# Interface mutations in a minibinder against a putative zinc protease

The target is a putative ATP-dependent zinc protease domain-containing protein from Pseudomonadaceae, and the sequence studied may represent a single domain of it. Its binding site spans strands and loops rich in basic and aromatic residues.

Target sequence: MSRVLPSLGLLALLSCSVFAAEPEPTIYGRYEYIHLDELGKTLRAKMDTGAMTASLSARDIKRFERDGEKWVRFRLAMDGADDTLYEHRLVRVSRIKARNEEQDVDDEEEERSQNSAKRPVIEMQLCIGDHQRMIEVNLADRSHFRYPLLIGAQAIDKLDGAIDPSRKYTAGRPDC

Starting sequence of the helical, 64-residue minibinder: MSEEEIEKFYEEFKALMAENGVKSFEAFMDLFDEFEDYLEANGANERDILYLFLRHRKYFRSLQ

The predicted pose of the binder on its target:
């Protein structure tokens, strides 16, 4: 007389329900193509979980006010860029400390500071693969680095992404 | 890497640029991204690779 298994079916159904939560992270390579809507351009970017905020290579960076609001103007500092002057609303100004730690500053503190690593921060619409997110991007001269754009941990987290440093350009060209 | 190894790789990539008919910055970047794997296999660290990249980018610009 086999006393096999009237109750195992219910436990299996309950087990399946517990694990239907979230999709797997999107795996990106160490480098990716990124489209930034506010530039109308696709750039090569370094995917860098060691930095918090994305960084865009810029020159001739000037902050100004327009109608009581804070703004920044800049040109791209990268090979193949023309002299287009971009203007964008300023979100905040950040300072890069030793150990690559980012810190927000106000305008009065900025004027008194000796730290030349102060960076304006703007918002840009990012596209990678078929994924689109609004991200914060700081502006700095990155012409002494290989890539004009760095995508940091904040943006990667918004993308539900993870980085495989052994791979490159896994998302293909942006298609948003 | 030693100074002699750096110079050897510098000349090797210049030859690859000529062999592949590199004329655009896009093609330069594509070829250097492939060359990076070769450099890493030969013990180059990030500092070595950045130095070689910047030298080769300067050379590429001089051809434009």
């Amino acid at each position: 007389m086999s006393r096999v298994l009237p109750s195992l079916g219910l436990l299996a159904l309950l087990s399946c329900s517990v694990f239907a939560a979230e999709p797997e992270p999107t795996i990106y390579g160490r480098y990716e193509y990124i489209h930034l809507d506010e530039l109308g351009k696709t750039l090569r970017a370094k995917m860098d979980t060691g930095a918090m905020t994305a960084s865009l290579s810029a020159r001739d960076i000037k902050r100004f006010e327009r109608d009581g609001e804070k703004w920044v103007r800049f040109r791209l500092a990268m090979d193949g860029a023309d002299d287009t002057l971009y203007e964008h609303r300023l979100v905040r100004v950040s300072r890069i400390k030793a150990r690559n730690e980012e810190q927000d500053v106000d305008d009065e503190e900025e004027e008194r500071s000796q730290n030349s690593a102060k960076r304006p921060v703007i918002e840009m619409q990012l596209c990678i693969g078929d994924h689109q997110r609004m991200i914060e991007v700081n502006l700095a001269d990155r012409s002494h680095f290989r890539y004009p754009l760095l995508i940091g941990a904040q943006a990667i987290d918004k993308l539900d992404g993870a980085i495989d440093p052994s791979r490159k350009y896994t998302a293909g060209r942006p298609d948003c | 890497m030693s100074e002699e190894e750096i110079e050897k790789f510098y000349e090797e990539f210049k030859a690859l640029m000529a062999e592949n008919g590199v004329k655009s910055f896009e093609a330069f970047m594509d070829l250097f991204d492939e060359f990076e794997d070769y450099l890493e296999a030969n013990g180059a660290n990030e500092r070595d690779i950045l130095y070689l990249f910047l030298r080769h980018r300067k050379y590429f610009r001089s051809l434009q």

Helix 2 of the binder faces target residues R30, Y31, R44, R146, Y147, K168 and Y169, while helix 3 meets target D79 and the loop from S143 to R146. All structures and outcomes described here are computational predictions rather than laboratory measurements. Each trial applies a mutation to the best design so far, called the reference, and is judged against it.

## 1. D33→E

Binder D33, on helix 2, forms salt bridges with target R44 and R146, hydrogen bonds with Y147 and Y169, and a backbone hydrogen bond with K168. With D33→E, the predicted affinity rises, and the variant becomes the reference.

Glutamate gives up the R146 bridge, keeps the other polar contacts and rests against target Y31 and Y169. Elsewhere, binder D37 gains a bridge to target R30, while binder F32 loses its contact with R146 and binder E36 its bridge to K168. The extra methylene probably fits the tyrosines better while preserving the charge that suits R44.

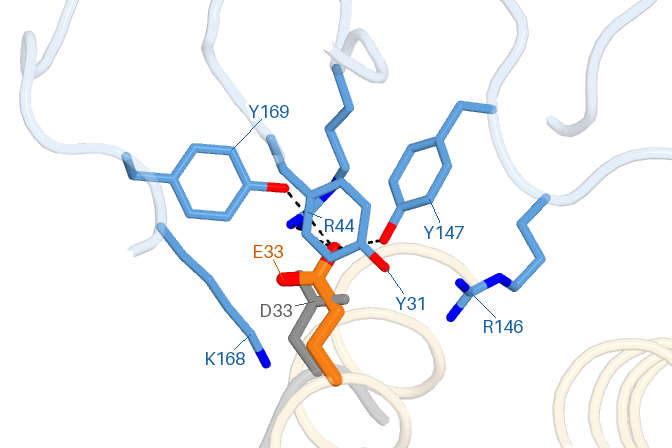
D33→E among target Y31, R44, R146, Y147, K168 and Y169, with the old side chain gray, the new one orange and target residues blue. The close-ups each come from a single predicted structure, whose polar contacts are dashed; the text counts only contacts that most of the models share.

## 2. D30→E

A turn earlier on helix 2, binder D30 pairs with target R44. The D30→E variant is predicted to bind far less tightly than the reference and cannot be placed reliably on the target. Since the charge is unchanged, the pairing may depend on the shorter reach of aspartate.

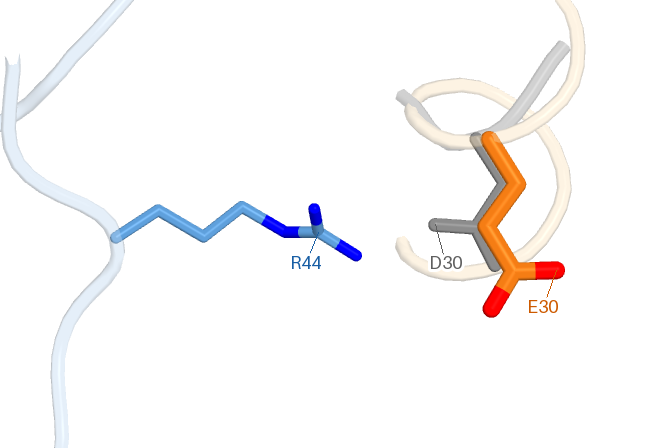
D30→E beside target R44.

## 3. R57→L

Binder R57, on helix 3, hydrogen bonds to the target backbone at S143 and F145. R57→L brings a large predicted loss of affinity, and the binding geometry becomes uncertain. A leucine side chain cannot donate hydrogen bonds, so the helix probably loses an attachment to this loop.

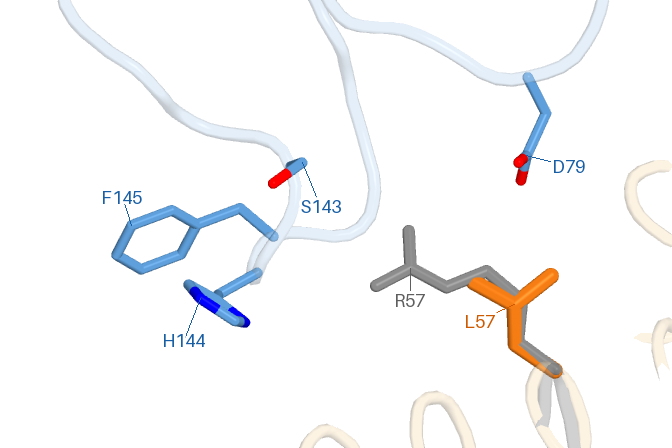
R57→L, with the variant superposed on the earlier design's pose, near target D79, S143, H144 and F145.

## 4. E46→K

Binder E46, also on helix 3, only grazes the target's K46 and R146. In the model, E46→K greatly weakens the interface, leaving no dependable arrangement of the complex. The reversal puts a positive charge near basic target residues, and repulsion could matter even where direct contact is slight.

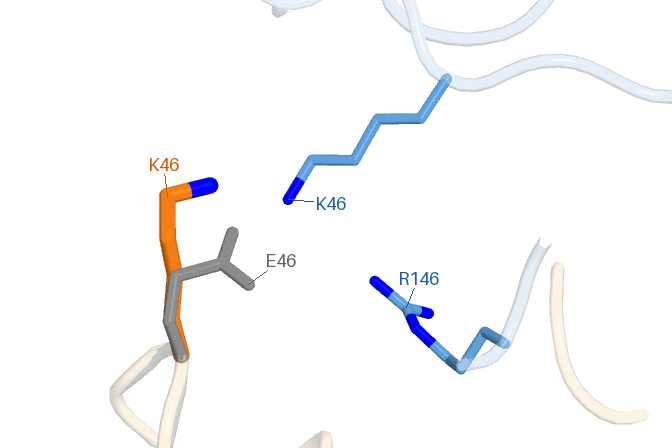
Binder E46→K, overlaid on the earlier design's pose, with target K46 and R146.

## 5. L50→K

On helix 3, binder L50 lightly brushes target H144 and R146. With L50→K, the predicted affinity stays about where it was, and the mutation is not carried forward.

The lysine forms salt bridges with target D107 and E110 and lies against F145. Binder E36 regains its bridge to target K168, but binder D37 loses its bridge to R30, and binder E46 now sits near the like-charged target D104. These gains and costs may cancel, particularly as exposed salt bridges often contribute little.

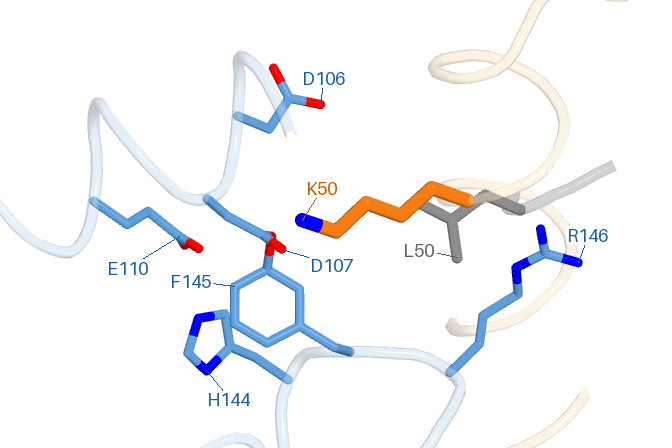
L50→K with target D106, D107, E110, H144, F145 and R146.

## 6. E33→Y

Binder E33 bridges to target R44 and contacts Y31, Y147, K168 and Y169. The E33→Y variant is expected to bind much less tightly, and its position on the target is unresolved. Tyrosine can still hydrogen bond, but it lacks the negative charge, and its ring may crowd the target's own tyrosines.

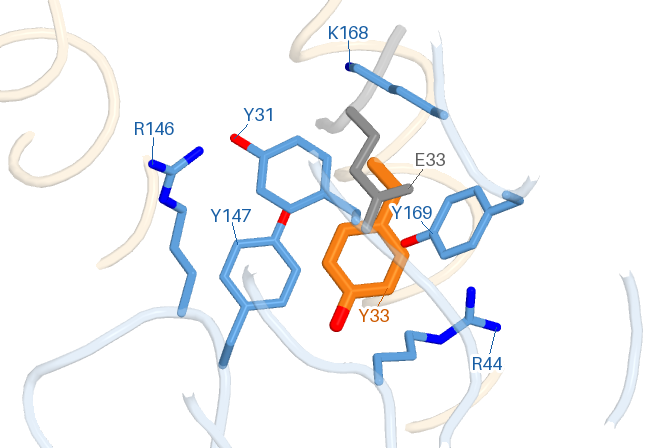
E33→Y among target Y31, R44, R146, Y147, K168 and Y169.

## 7. L54→Q

Binder L54, on helix 3, leans against target H144. L54→Q yields a large predicted gain in affinity and joins D33→E in the reference.

The glutamine hydrogen bonds to the backbone of target H144. On helix 2, E26 gains a backbone hydrogen bond with target R44 and E36 a bridge to target K168, while D37 loses its bridge to target R30. An amide can satisfy an exposed loop backbone as leucine cannot, which may help seat the whole binder.

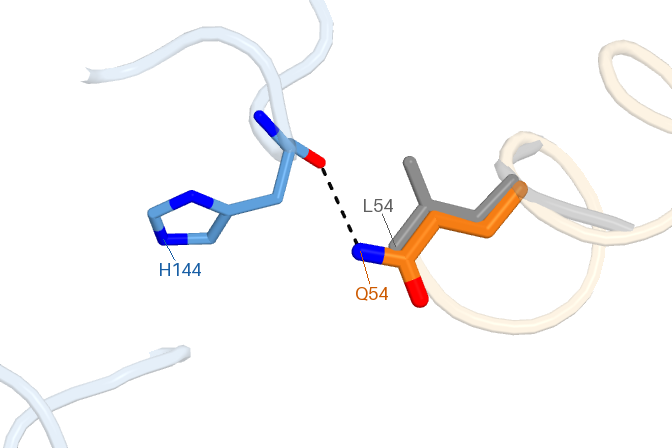
L54→Q beside target H144, with the old binder superposed on the new pose.

## 8. E33→D

With Q54 present, binder E33 still pairs with target R44 and lies against Y31 and Y169. The reversion E33→D sharply weakens the modelled interface.

Aspartate keeps the polar contacts and the packing against Y169, and adds a bridge to target R146, which binder F32 also touches again. Contact with Y31 is lost. As in trial 1, the longer acid seems to fit better, although the contacts alone do not explain so large a difference.

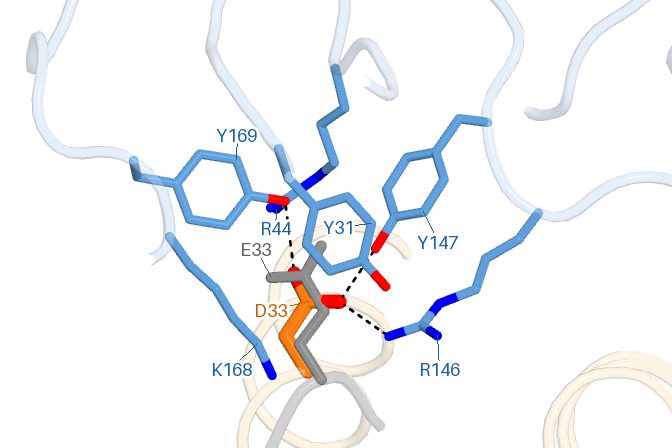
E33→D with target Y31, R44, R146, Y147, K168 and Y169.

## 9. E33→I

Binder E33 combines packing against target tyrosines with polar bonds to R44, Y147 and Y169. With E33→I, the computed affinity falls steeply, and no well-defined complex emerges. Isoleucine offers a branched hydrocarbon surface, which apparently cannot compensate for the missing carboxylate.

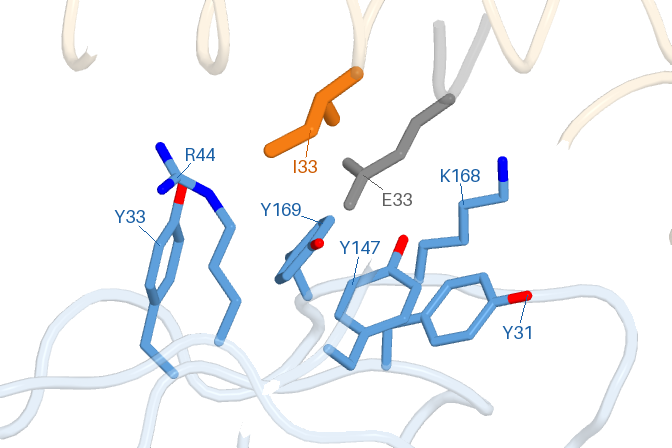
Binder E33→I with the target's Y31, Y33, R44, Y147, K168 and Y169.

## 10. R57→L

R57→L is now tested in the Q54 background, where binder R57 bridges to target D79 besides bonding to the backbone of S143 and F145. The variant is predicted to bind far less tightly, again without a trustworthy placement. The neighbouring Q54 hydrogen bond seems unable to substitute for the arginine's charge and donor groups.

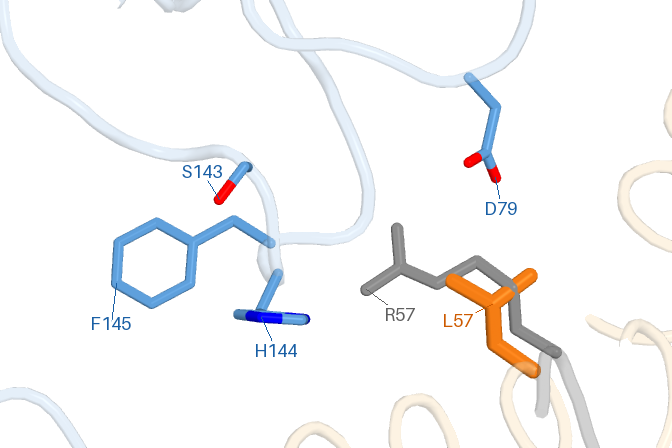
R57→L near target D79, S143, H144 and F145.

## 11. E33→F

E33→F puts an aromatic ring where the binder's glutamate meets target R44, Y31, Y147 and Y169. The result is a large predicted loss of affinity, with the binder's orientation left in doubt. Phenylalanine fares like tyrosine, suggesting that any ring stacking available here is worth less than the acid's polar bonds.

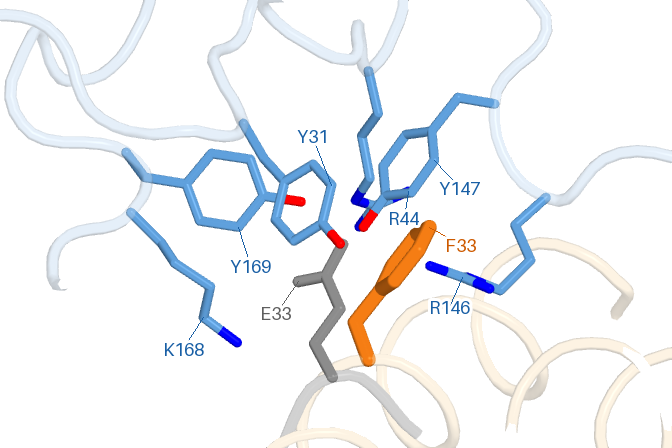
E33→F among target Y31, R44, R146, Y147, K168 and Y169.

## 12. M29→V

Binder M29, on helix 2, nestles against target R44 and Y147. The model indicates that M29→V weakens the interface. Valine still touches R44 but no longer Y147, while binder R57 gains a hydrogen bond to the backbone of target H144. The short, branched side chain probably cannot span the surface that methionine covers.

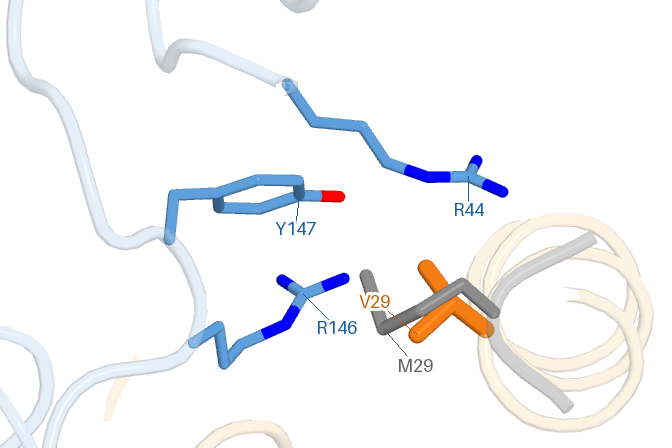
M29→V with target R44, R146 and Y147.

## 13. E33→L

The carboxylate of binder E33 engages target R44, Y147 and Y169, and leucine is a nonpolar replacement of similar size. With E33→L, the predicted affinity drops sharply, and the model settles on no clear binding mode. Because leucine suits helices well, the likelier cause is the loss of charge and hydrogen bonding.

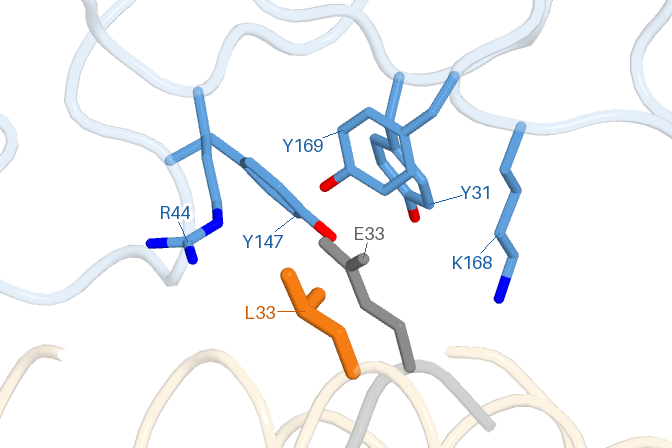
E33→L with target Y31, R44, Y147, K168 and Y169.

## 14. E34→K

Binder E34 lies on helix 2 and makes no persistent contact with the target. The E34→K variant is predicted to bind more tightly and becomes the reference, retaining E33 and Q54.

Lysine makes no lasting contact either, so the contacts do not explain the gain. One possibility is that it stabilizes this very acidic helix, where binder D30 and D37 each lie about a turn away.

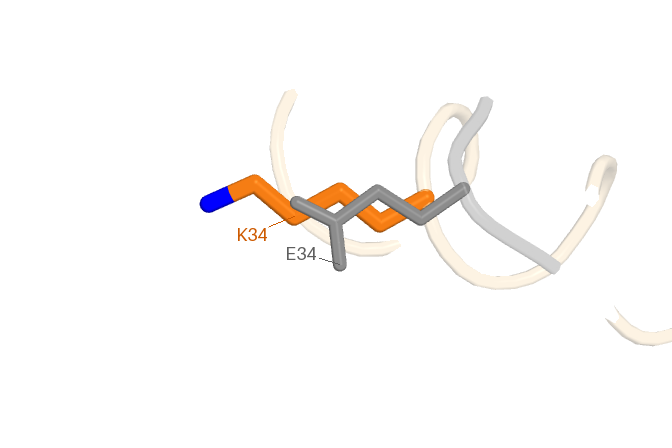
E34→K, with no target residue close enough to be drawn.

## 15. E33→D

Beside the new K34, binder E33 keeps its polar contacts and rests on target Y169, though no longer on Y31. E33→D produces a large predicted loss of affinity.

Aspartate retains these contacts and adds a bridge to target R146, against which binder F32 packs once more. Contact with Y31 therefore cannot be the whole reason for preferring glutamate. The longer side chain may instead allow better geometry for the bonds that both acids make.

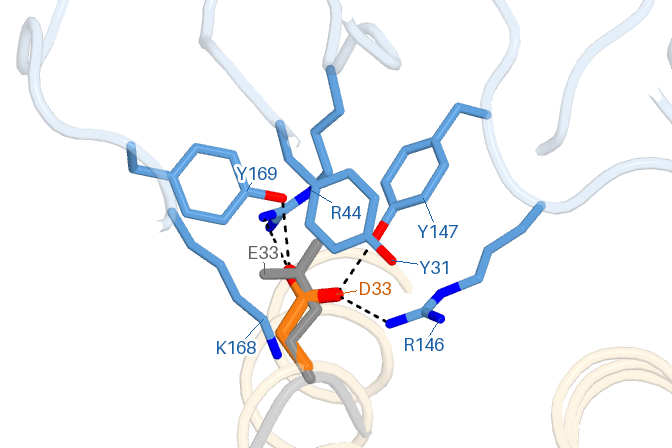
E33→D among target Y31, R44, R146, Y147, K168 and Y169.

## 16. F53→D

Binder F53, on helix 3, lies against target R146. In the model, F53→D severely weakens the interface, and the docking becomes unreliable. Although aspartate could in principle pair with arginine, this position appears to need the broad surface of the ring, which may also support the binder's fold.

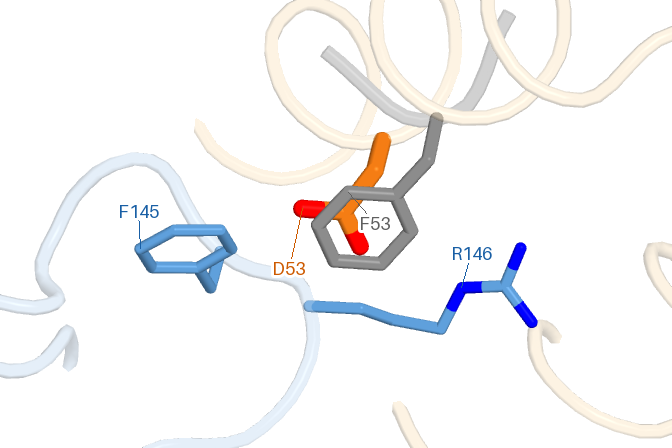
F53→D beside target F145 and R146.

## The final design and the preferences of the site

The best design overall is that of trial 14, carrying D33→E, E34→K and L54→Q. Its interface is modelled with confidence, and its predicted binding is far better than that of the starting design.

Final sequence: MSEEEIEKFYEEFKALMAENGVKSFEAFMDLFEKFEDYLEANGANERDILYLFQRHRKYFRSLQ

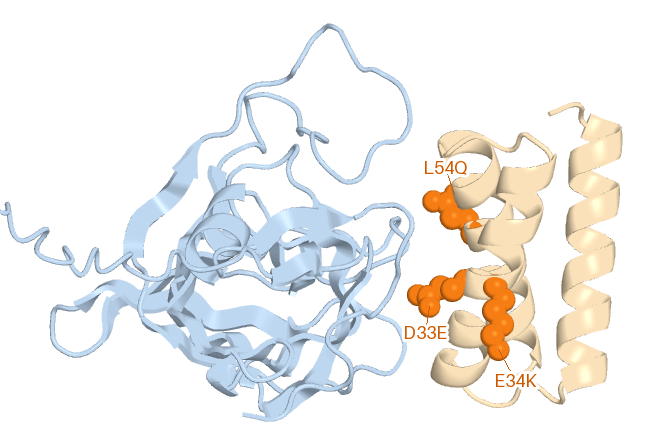
The final complex, with the target pale blue, the binder pale orange and side chains that differ from the start as orange spheres.

On helix 2, the predictions favor an acidic face opposite target R30, R44, R146 and K168, with side-chain length matched to position: aspartate at 30 and glutamate at 33. They prefer methionine to valine at 29, where it reaches target Y147, and lysine to glutamate at 34, outside the interface. Binder F25, E26, E36, D37 and E40, with R61 on helix 3, also contact the target but remain untested.

On helix 3, the predictions favor side chains that hydrogen bond to the backbone of the target's S143–F145 loop, namely glutamine at 54 and arginine at 57, together with phenylalanine at 53 against target R146. Position 50 accepts either leucine or lysine. The binder substitutions they advise against are a shorter acid or an aliphatic or aromatic residue at 33, a longer acid at 30, lysine at 46, aspartate at 53 and leucine at 57.